Side-chain swaps in a nanobody against RelE

The target is the bacterial addiction module toxin RelE: MLKNLYWIASARKDMKEMPEEVQDVFGYALHLAQCGKKHSDAKVMTGFSGAGVLEVVEDYETDTYRAVYTVKIEDAVYVLHVFKKKSKKGIATPKPDMDKIRERLKQAEEHANSLRGK

The starting nanobody, numbered sequentially along its chain, is: EVQLVESGGGLVQAGDSLRLSCTASGRTLSGRNMAWFRQAPGKEREFVSVILTRFDDTDYADSVRGRFSISADSAKNTVYLQMNSLKPEDTAVYYCAVKGRGVFPGPRDPDSYDHWGQGTQVTVSS

A model of the two together, with the target as the first chain:
Amino acid sequence: MLKNLYWIASARKDMKEMPEEVQDVFGYALHLAQCGKKHSDAKVMTGFSGAGVLEVVEDYETDTYRAVYTVKIEDAVYVLHVFKKKSKKGIATPKPDMDKIRERLKQAEEHANSLRGK
Amino acid sequence: EVQLVESGGGLVQAGDSLRLSCTASGRTLSGRNMAWFRQAPGKEREFVSVILTRFDDTDYADSVRGRFSISADSAKNTVYLQMNSLKPEDTAVYYCAVKGRGVFPGPRDPDSYDHWGQGTQVTVSS
């Protein structure tokens, strides 16, 4: 049985705007997550203390794309943020993107709490 | 422009095997998700199997896992479904499907596919 997949805020719209090749890679990573597996290139993001926040990175042409999602909130996968990082050096996530990830993680936890009680 | 033609269906007995083929014309299948769905009379179309060729991975519905095997031959522009240990419950029209552009997120969802074959009948008698 596949875990449910939820899209927080604009994440689904942002994914649809990515190149198709990037969408394929991120779609595969999310499919594996729904099956209870981890994509071999998925990395745990630091600073999210046990929340199971993962990132997959895909380079396509001259740009780098990232998808950030969770796997430990209930029986669901929550896609928090999908974005393009320009090809500057450095692997750090820009502060505006980190802020979105933090805020949307709270939204995902609130959504999961609203579904509890069965 | 792109056409998918299934073949290999037929009438068999329970316990038998069949191999379905789906050949694409008008374009290559390289790098695309290729799937089999089936539809029994009076039922909705249901997922059977997918090959995620870009990622060298496959997935199966629980009802066929361990009995069916999907594979592809990109040189022949063909995807196959090997169906072993067939049961009367496997009786259906089997459809081949190819993922279109921008269809996301679920390889098991028929709405992820925009090119479909005409179907081939598989009938399994007891």

None of these binders was made or assayed, so all structures and binding effects are predictions.

1. The first variant carries V103S and P105D in CDR3, and predicted affinity rises. P105 only grazes RelE's L5, whereas D105 forms a salt bridge with RelE's R12. V103 has no lasting partner, and S103 just brushes target Q23 and D24. The binder's F104 also gains contact with Q23. The new charge pair is a plausible source of the gain, though this variant cannot separate the swaps. Both enter the working design.

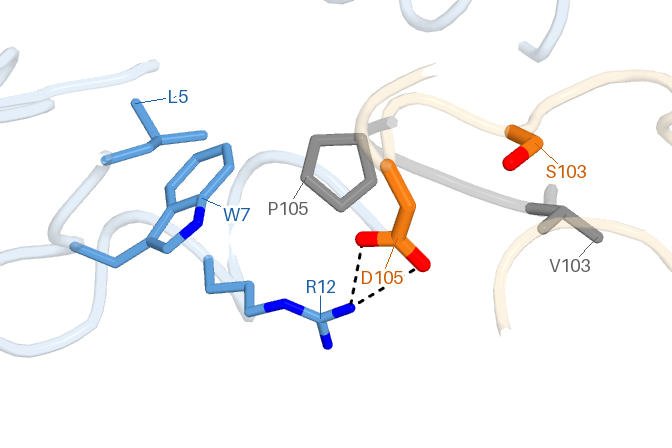
V103S and P105D beside RelE's L5, W7 and R12, with old side chains in gray, new ones in orange and target residues in blue. These views use one predicted model apiece and draw its polar contacts as dashes; the text goes by what most predictions agree on, which may be fewer bonds.

2. D59H in CDR2 and P107N in CDR3 are together predicted to destabilize the complex severely. Both original residues meet H31 on a RelE helix, D59 through a hydrogen bond and P107 through its nonpolar ring. The variant has no reliable modelled placement, so its contacts are unknown. Disturbing both partners of H31 may be the problem, and neither swap is kept.

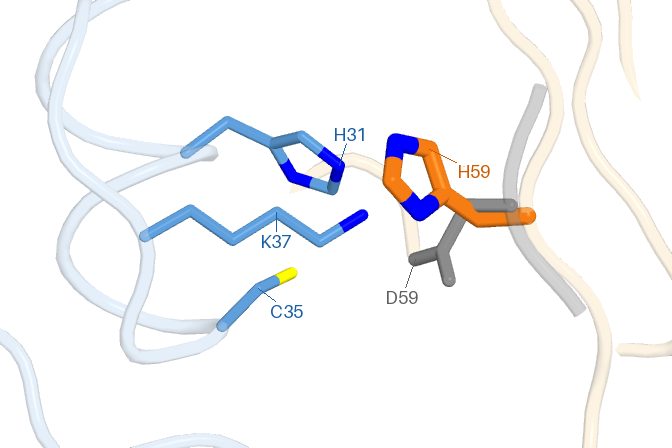
D59H near RelE's H31, C35 and K37.

3. With L52H in CDR2 and R108Y in CDR3, predicted affinity falls steeply. In the working design, L52 lies against target Y28 and R108 against L2, in a loop at RelE's N-terminus. No trustworthy arrangement emerges for the variant. Histidine may be too polar to replace leucine, or a rigid tyrosine may fit poorly where a flexible arginine sat. L52 and R108 stay.

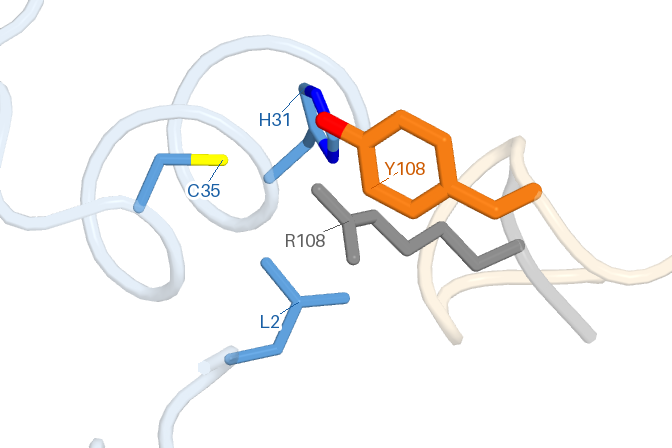
R108Y with target residues L2, H31 and C35.

4. Pairing D59W with the CDR3 swap F104A is predicted to impair binding greatly. F104 covers a RelE patch made of W7, R12, M15, K16 and Q23, which alanine's methyl group probably cannot fill. Tryptophan meanwhile replaces the small carboxylate that bonds to target H31. The variant cannot be placed with confidence, either swap could be responsible, and both are dropped.

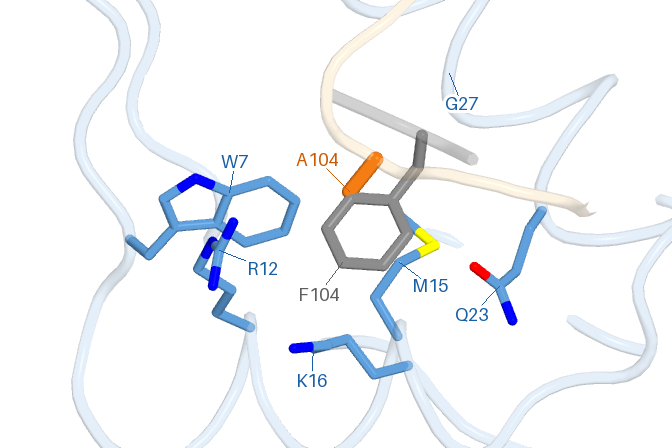
F104A among RelE's W7, R12, M15, K16, Q23 and G27.

5. F104V and D109E, both in CDR3, are predicted to stabilize the complex. V104 still rests on target W7, R12, M15 and K16, giving up Q23, so a compact branched side chain seems sufficient for this patch. Position 109 makes no persistent contact with either acid, and the binder's R54 loses a salt bridge to target E21. These contacts do not explain the gain. The working design takes both swaps.

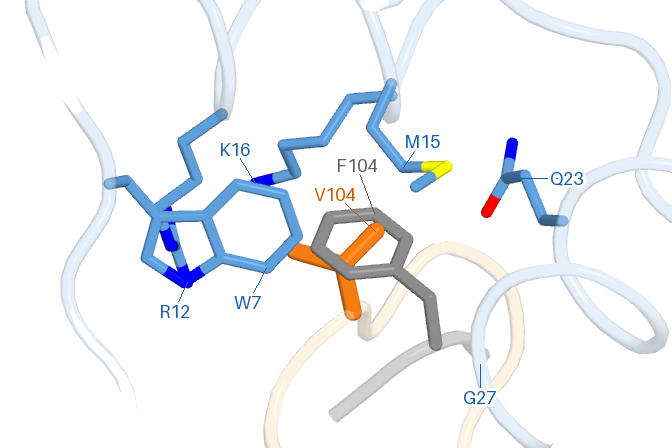
F104V among RelE's W7, R12, M15, K16, Q23 and G27.

6. The variant with F55Y in CDR2 and S103R shows a large fall in predicted affinity. F55 spans D24, V25 and Y28 on a RelE helix, while Y55 keeps only V25. R103, like serine, merely skims target Q23. The binder's R54 loses its hydrogen bond to the backbone of target E21, and new contacts by binder D59, R101 and R108 do not compensate. Tyrosine's hydroxyl may unseat the ring, although S103R could share the blame. Neither is carried forward.

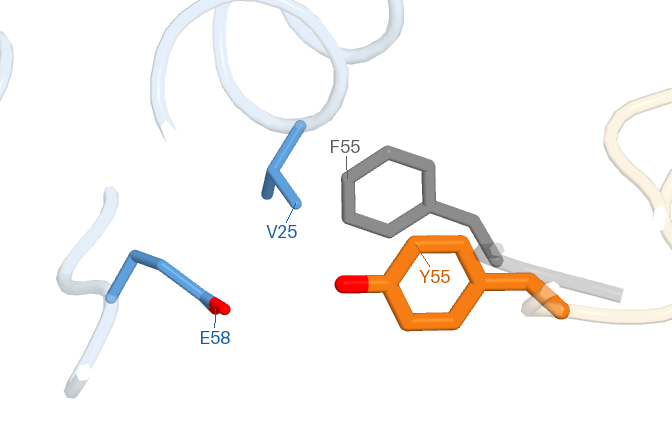
F55Y near RelE's V25 and E58, with the old binder laid onto the new pose.

7. Introducing D59R along with G102R in CDR3 is predicted to destabilize the complex strongly. In the working design, D59 now leans on target H31, and G102 passes lightly by target K16 and Q23. The variant yields no dependable structure. Reversing the charge at 59 may be costly, as may crowding a spot where glycine lets the loop bend freely. Both swaps are discarded.

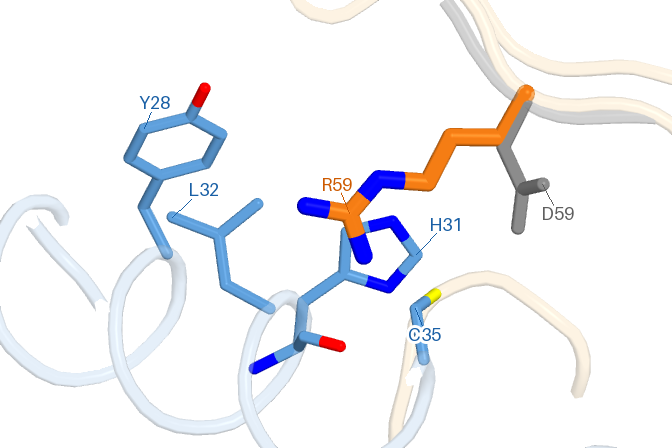
D59R beside RelE's Y28, H31, L32 and C35, with the variant laid onto the earlier design's pose.

8. After the CDR2 swaps L52Y and D59V, predicted affinity falls sharply. Y52 retains leucine's contact with target Y28 and also reaches H31, which V59 touches as aspartate did. The binder's R101 gains target E20 and a salt bridge to E21, but its V104 loses target R12 and K16. Perhaps extra bulk in CDR2 disturbs the seating of CDR3; valine also lacks a side-chain group that could hydrogen bond to H31. The working design is unchanged.

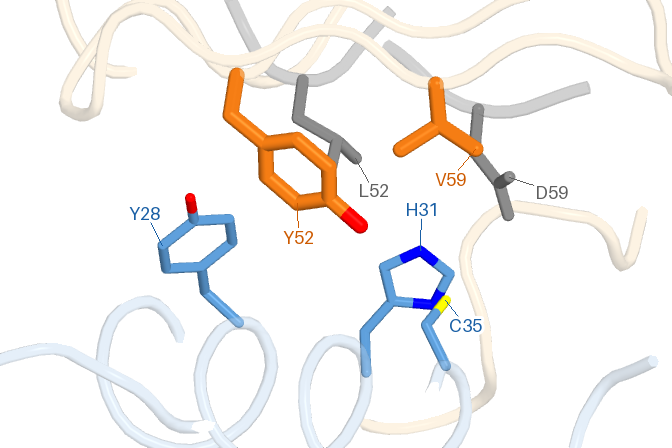
L52Y and D59V facing target Y28, H31 and C35.

9. Combining V104I with D105L is predicted to impair binding. Compared with valine, I104 trades RelE's W7 for Q23 while holding R12, M15 and K16. L105 hardly reaches target R12, and the salt bridge disappears, although binder D59 regains its hydrogen bond to target H31. The missing charge is a likely cause, but isoleucine's share cannot be separated here. V104 and D105 remain.

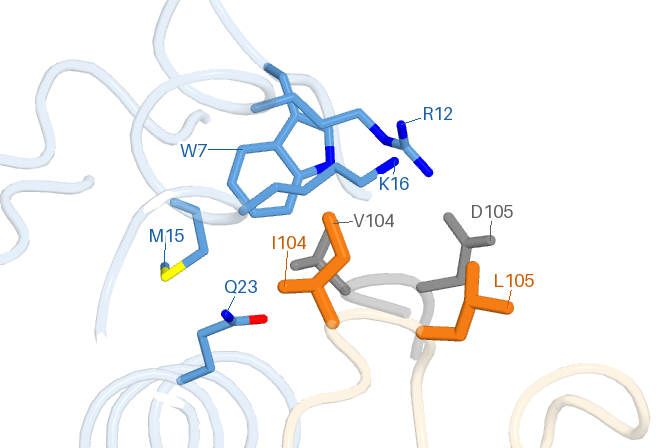
V104I and D105L with RelE's W7, R12, M15, K16 and Q23.

10. R108E, on its own, makes predicted affinity fall a long way. R108 lies along target L2, and the glutamate variant has no credible placement. Arginine makes no salt bridge here, so its contacts do not readily account for so large an effect. Its long aliphatic stem, its positive charge or both may matter, and it is retained.

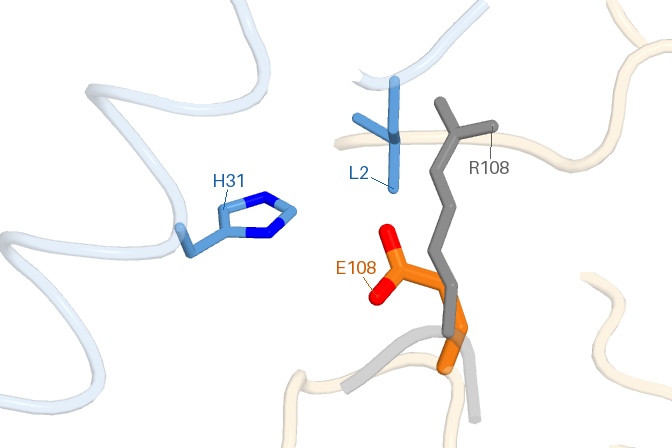
R108E next to target L2 and H31.

11. When D105L is made alone, predicted affinity falls. The salt bridge to RelE's R12 again gives way to a glancing touch, and a new contact between binder R101 and target E20 does not make up for it. Leucine is branched much like aspartate but uncharged, which supports the inference that the charge pair helps. The working design keeps D105.

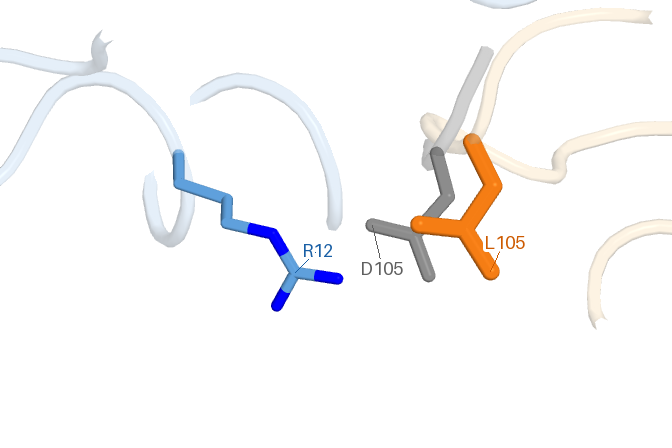
D105L opposite RelE's R12.

12. V104W with P107Q is predicted to impair binding severely. W104 keeps valine's target partners and adds Q23, including a hydrogen bond. Q107 sits against target H31 as proline did, and binder R101 picks up target E20. The contacts leave the loss unexplained, a reminder that touching more need not mean fitting better. Tryptophan may be too bulky or glutamine too polar, and neither is adopted.

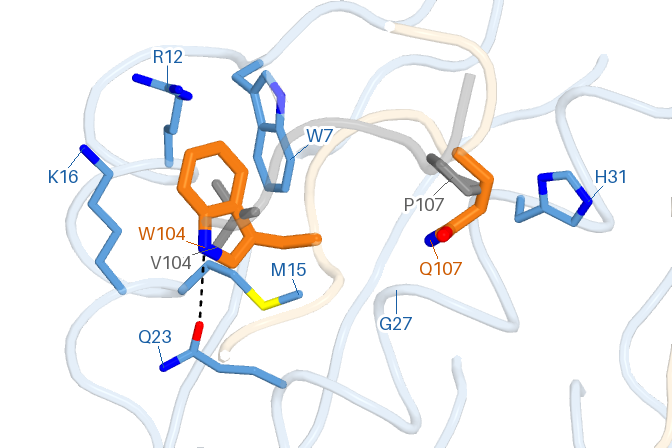
V104W and P107Q with target W7, R12, M15, K16, Q23, G27 and H31.

13. Swapping in F55Q and D57N, both in CDR2, is predicted to destabilize the complex greatly. F55 covers RelE's D24, V25 and Y28, while D57 both rests against Y28 and hydrogen bonds to it. No convincing bound arrangement is found for the variant. It removes an aromatic face and a negative charge from around the same tyrosine, and either loss could matter. Both swaps are set aside.

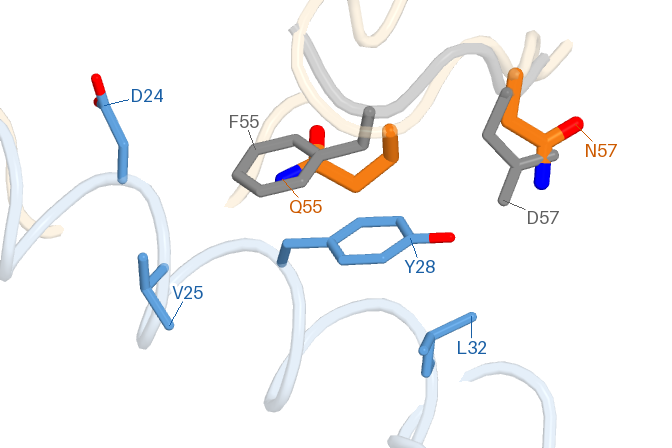
F55Q and D57N beside RelE's D24, V25, Y28 and L32.

14. D57E and G102A bring a steep fall in predicted affinity. Each adds just one carbon, yet the variant's position on RelE becomes uncertain. Glutamate might overshoot the geometry that lets D57 bond to target Y28, or alanine might restrict the loop where G102 brushes target K16 and Q23. The working design stays as it is.

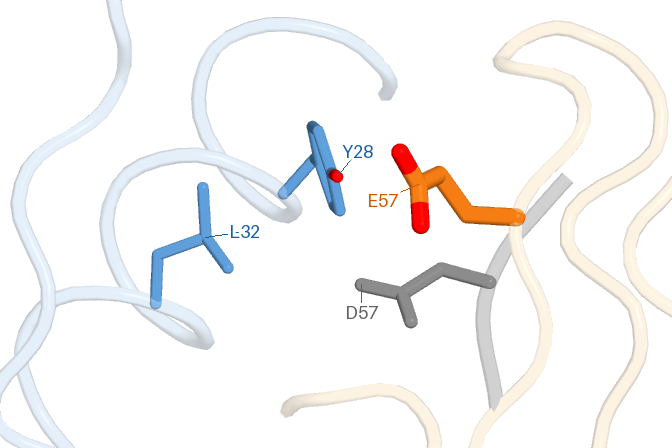
D57E near target Y28 and L32.

15. The single swap D57S is predicted to impair binding heavily. S57 still touches RelE's Y28 but loses the hydrogen bond, while binder R101 gains contact with target E20. Serine's short, neutral side chain is probably a poor substitute for a carboxylate as tyrosine's partner. D57 is kept.

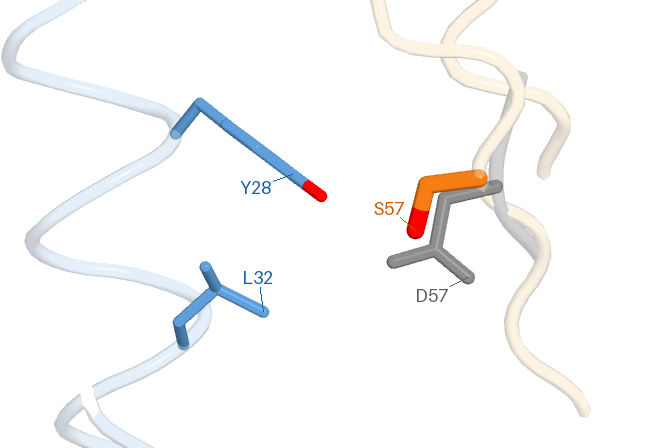
D57S near target Y28 and L32.

16. With F55L as the only swap, predicted affinity falls drastically. Phenylalanine lies across target D24, V25 and Y28, whereas the leucine variant cannot be positioned reliably. Hydrophobicity alone thus appears insufficient. Read alongside the tyrosine and glutamine variants, this suggests a need for a flat ring with no polar tip, and F55 stays.

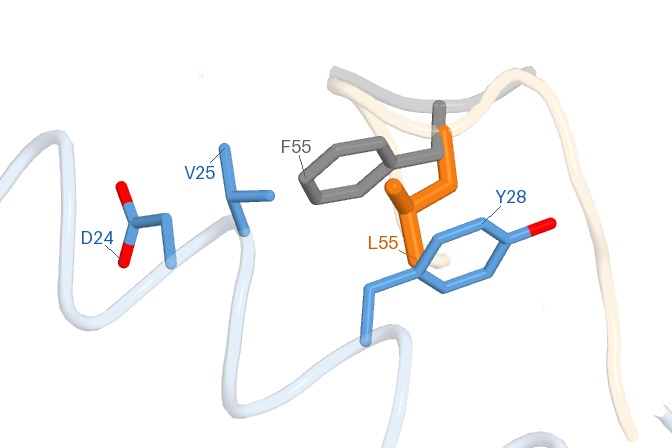
F55L by RelE's D24, V25 and Y28, with the variant laid onto the earlier design's pose.

17. L52D is predicted to destabilize the complex by a wide margin. D52 still meets target Y28, but the nanobody shifts. Its F55 leaves target D24 and Y28 and picks up H39, its R54 exchanges the backbone bond to target E21 for contact with V25, and its N33 reaches Y28. A charge probably sits badly where leucine offered a nonpolar surface to the aromatic ring. The swap is dropped.

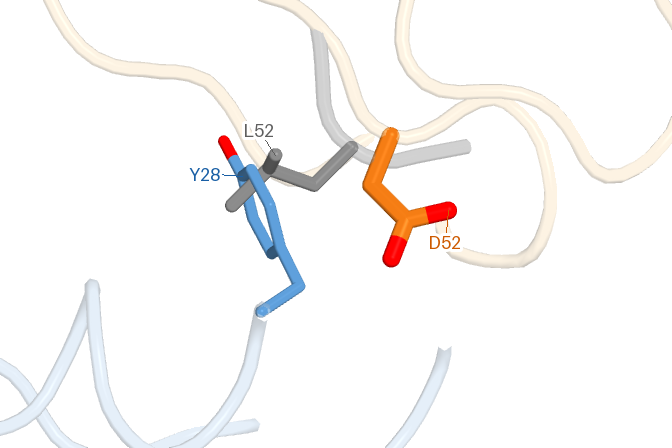
L52D at RelE's Y28, with the old binder laid onto the new pose.

18. P107F is predicted to improve binding. F107 preserves proline's contact with target H31 and extends to G27. Glycine leaves an open spot on a helix surface, which a broad nonpolar ring may cover better than proline or the amides tried earlier. Binder D59 moves from simple contact to a hydrogen bond with H31, binder R101 gains target E20, and the binder's G102 backbone bonds to target K16, while its V104 loses target R12. F107 joins the working design.

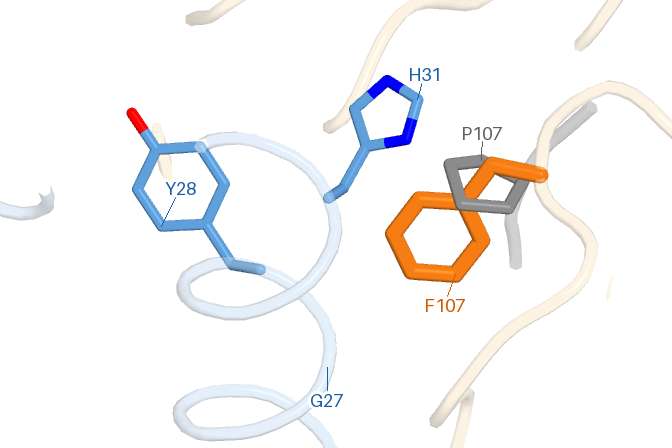
P107F against RelE's G27, Y28 and H31.

The best design overall is variant 18, which carries V103S, F104V, P105D, P107F and D109E and has far higher predicted affinity than the start. Its sequence is: EVQLVESGGGLVQAGDSLRLSCTASGRTLSGRNMAWFRQAPGKEREFVSVILTRFDDTDYADSVRGRFSISADSAKNTVYLQMNSLKPEDTAVYYCAVKGRGSVDGFREPDSYDHWGQGTQVTVSS

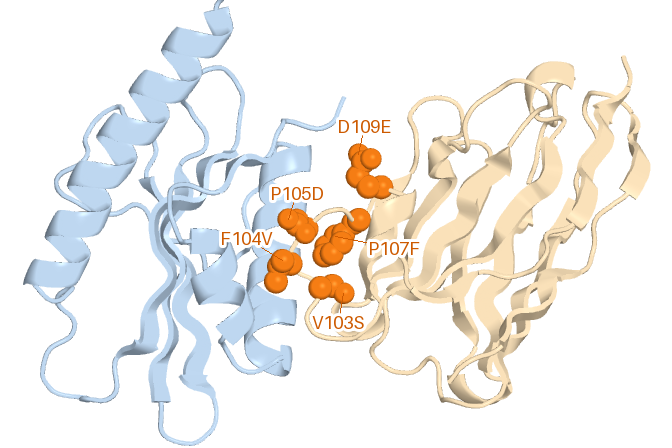
The whole final complex, with RelE in pale blue, the nanobody in pale orange and side chains that differ from the start as orange spheres.

The predictions favor a binder that grips the RelE helix bearing D24, Y28 and H31 with both CDR2 and CDR3. In the confidently modelled final complex, CDR2 surrounds target Y28 with nonpolar L52, the plain aromatic ring of F55 and the short, hydrogen-bonding acid D57. Single swaps support each of these choices. Alongside them, binder R54 bonds to the backbone of target E21, and binder D59 to target H31.

In CDR3, the predictions favor an acid at 105 to pair with target R12, an aromatic ring at 107 over target G27 and H31, and arginine at 108 beside target L2. A medium-sized hydrophobic residue at 104 seems to suit RelE's W7 and M15, and the binder's small G102 and S103 make backbone hydrogen bonds with target D24, though these positions were only changed in paired swaps. The predictions argue against an acid at 52 or 108, against losing the ring at 55 or the carboxylate at 57 or 105, and, less certainly, against replacing D59, enlarging G102 or making 104 very small or very large.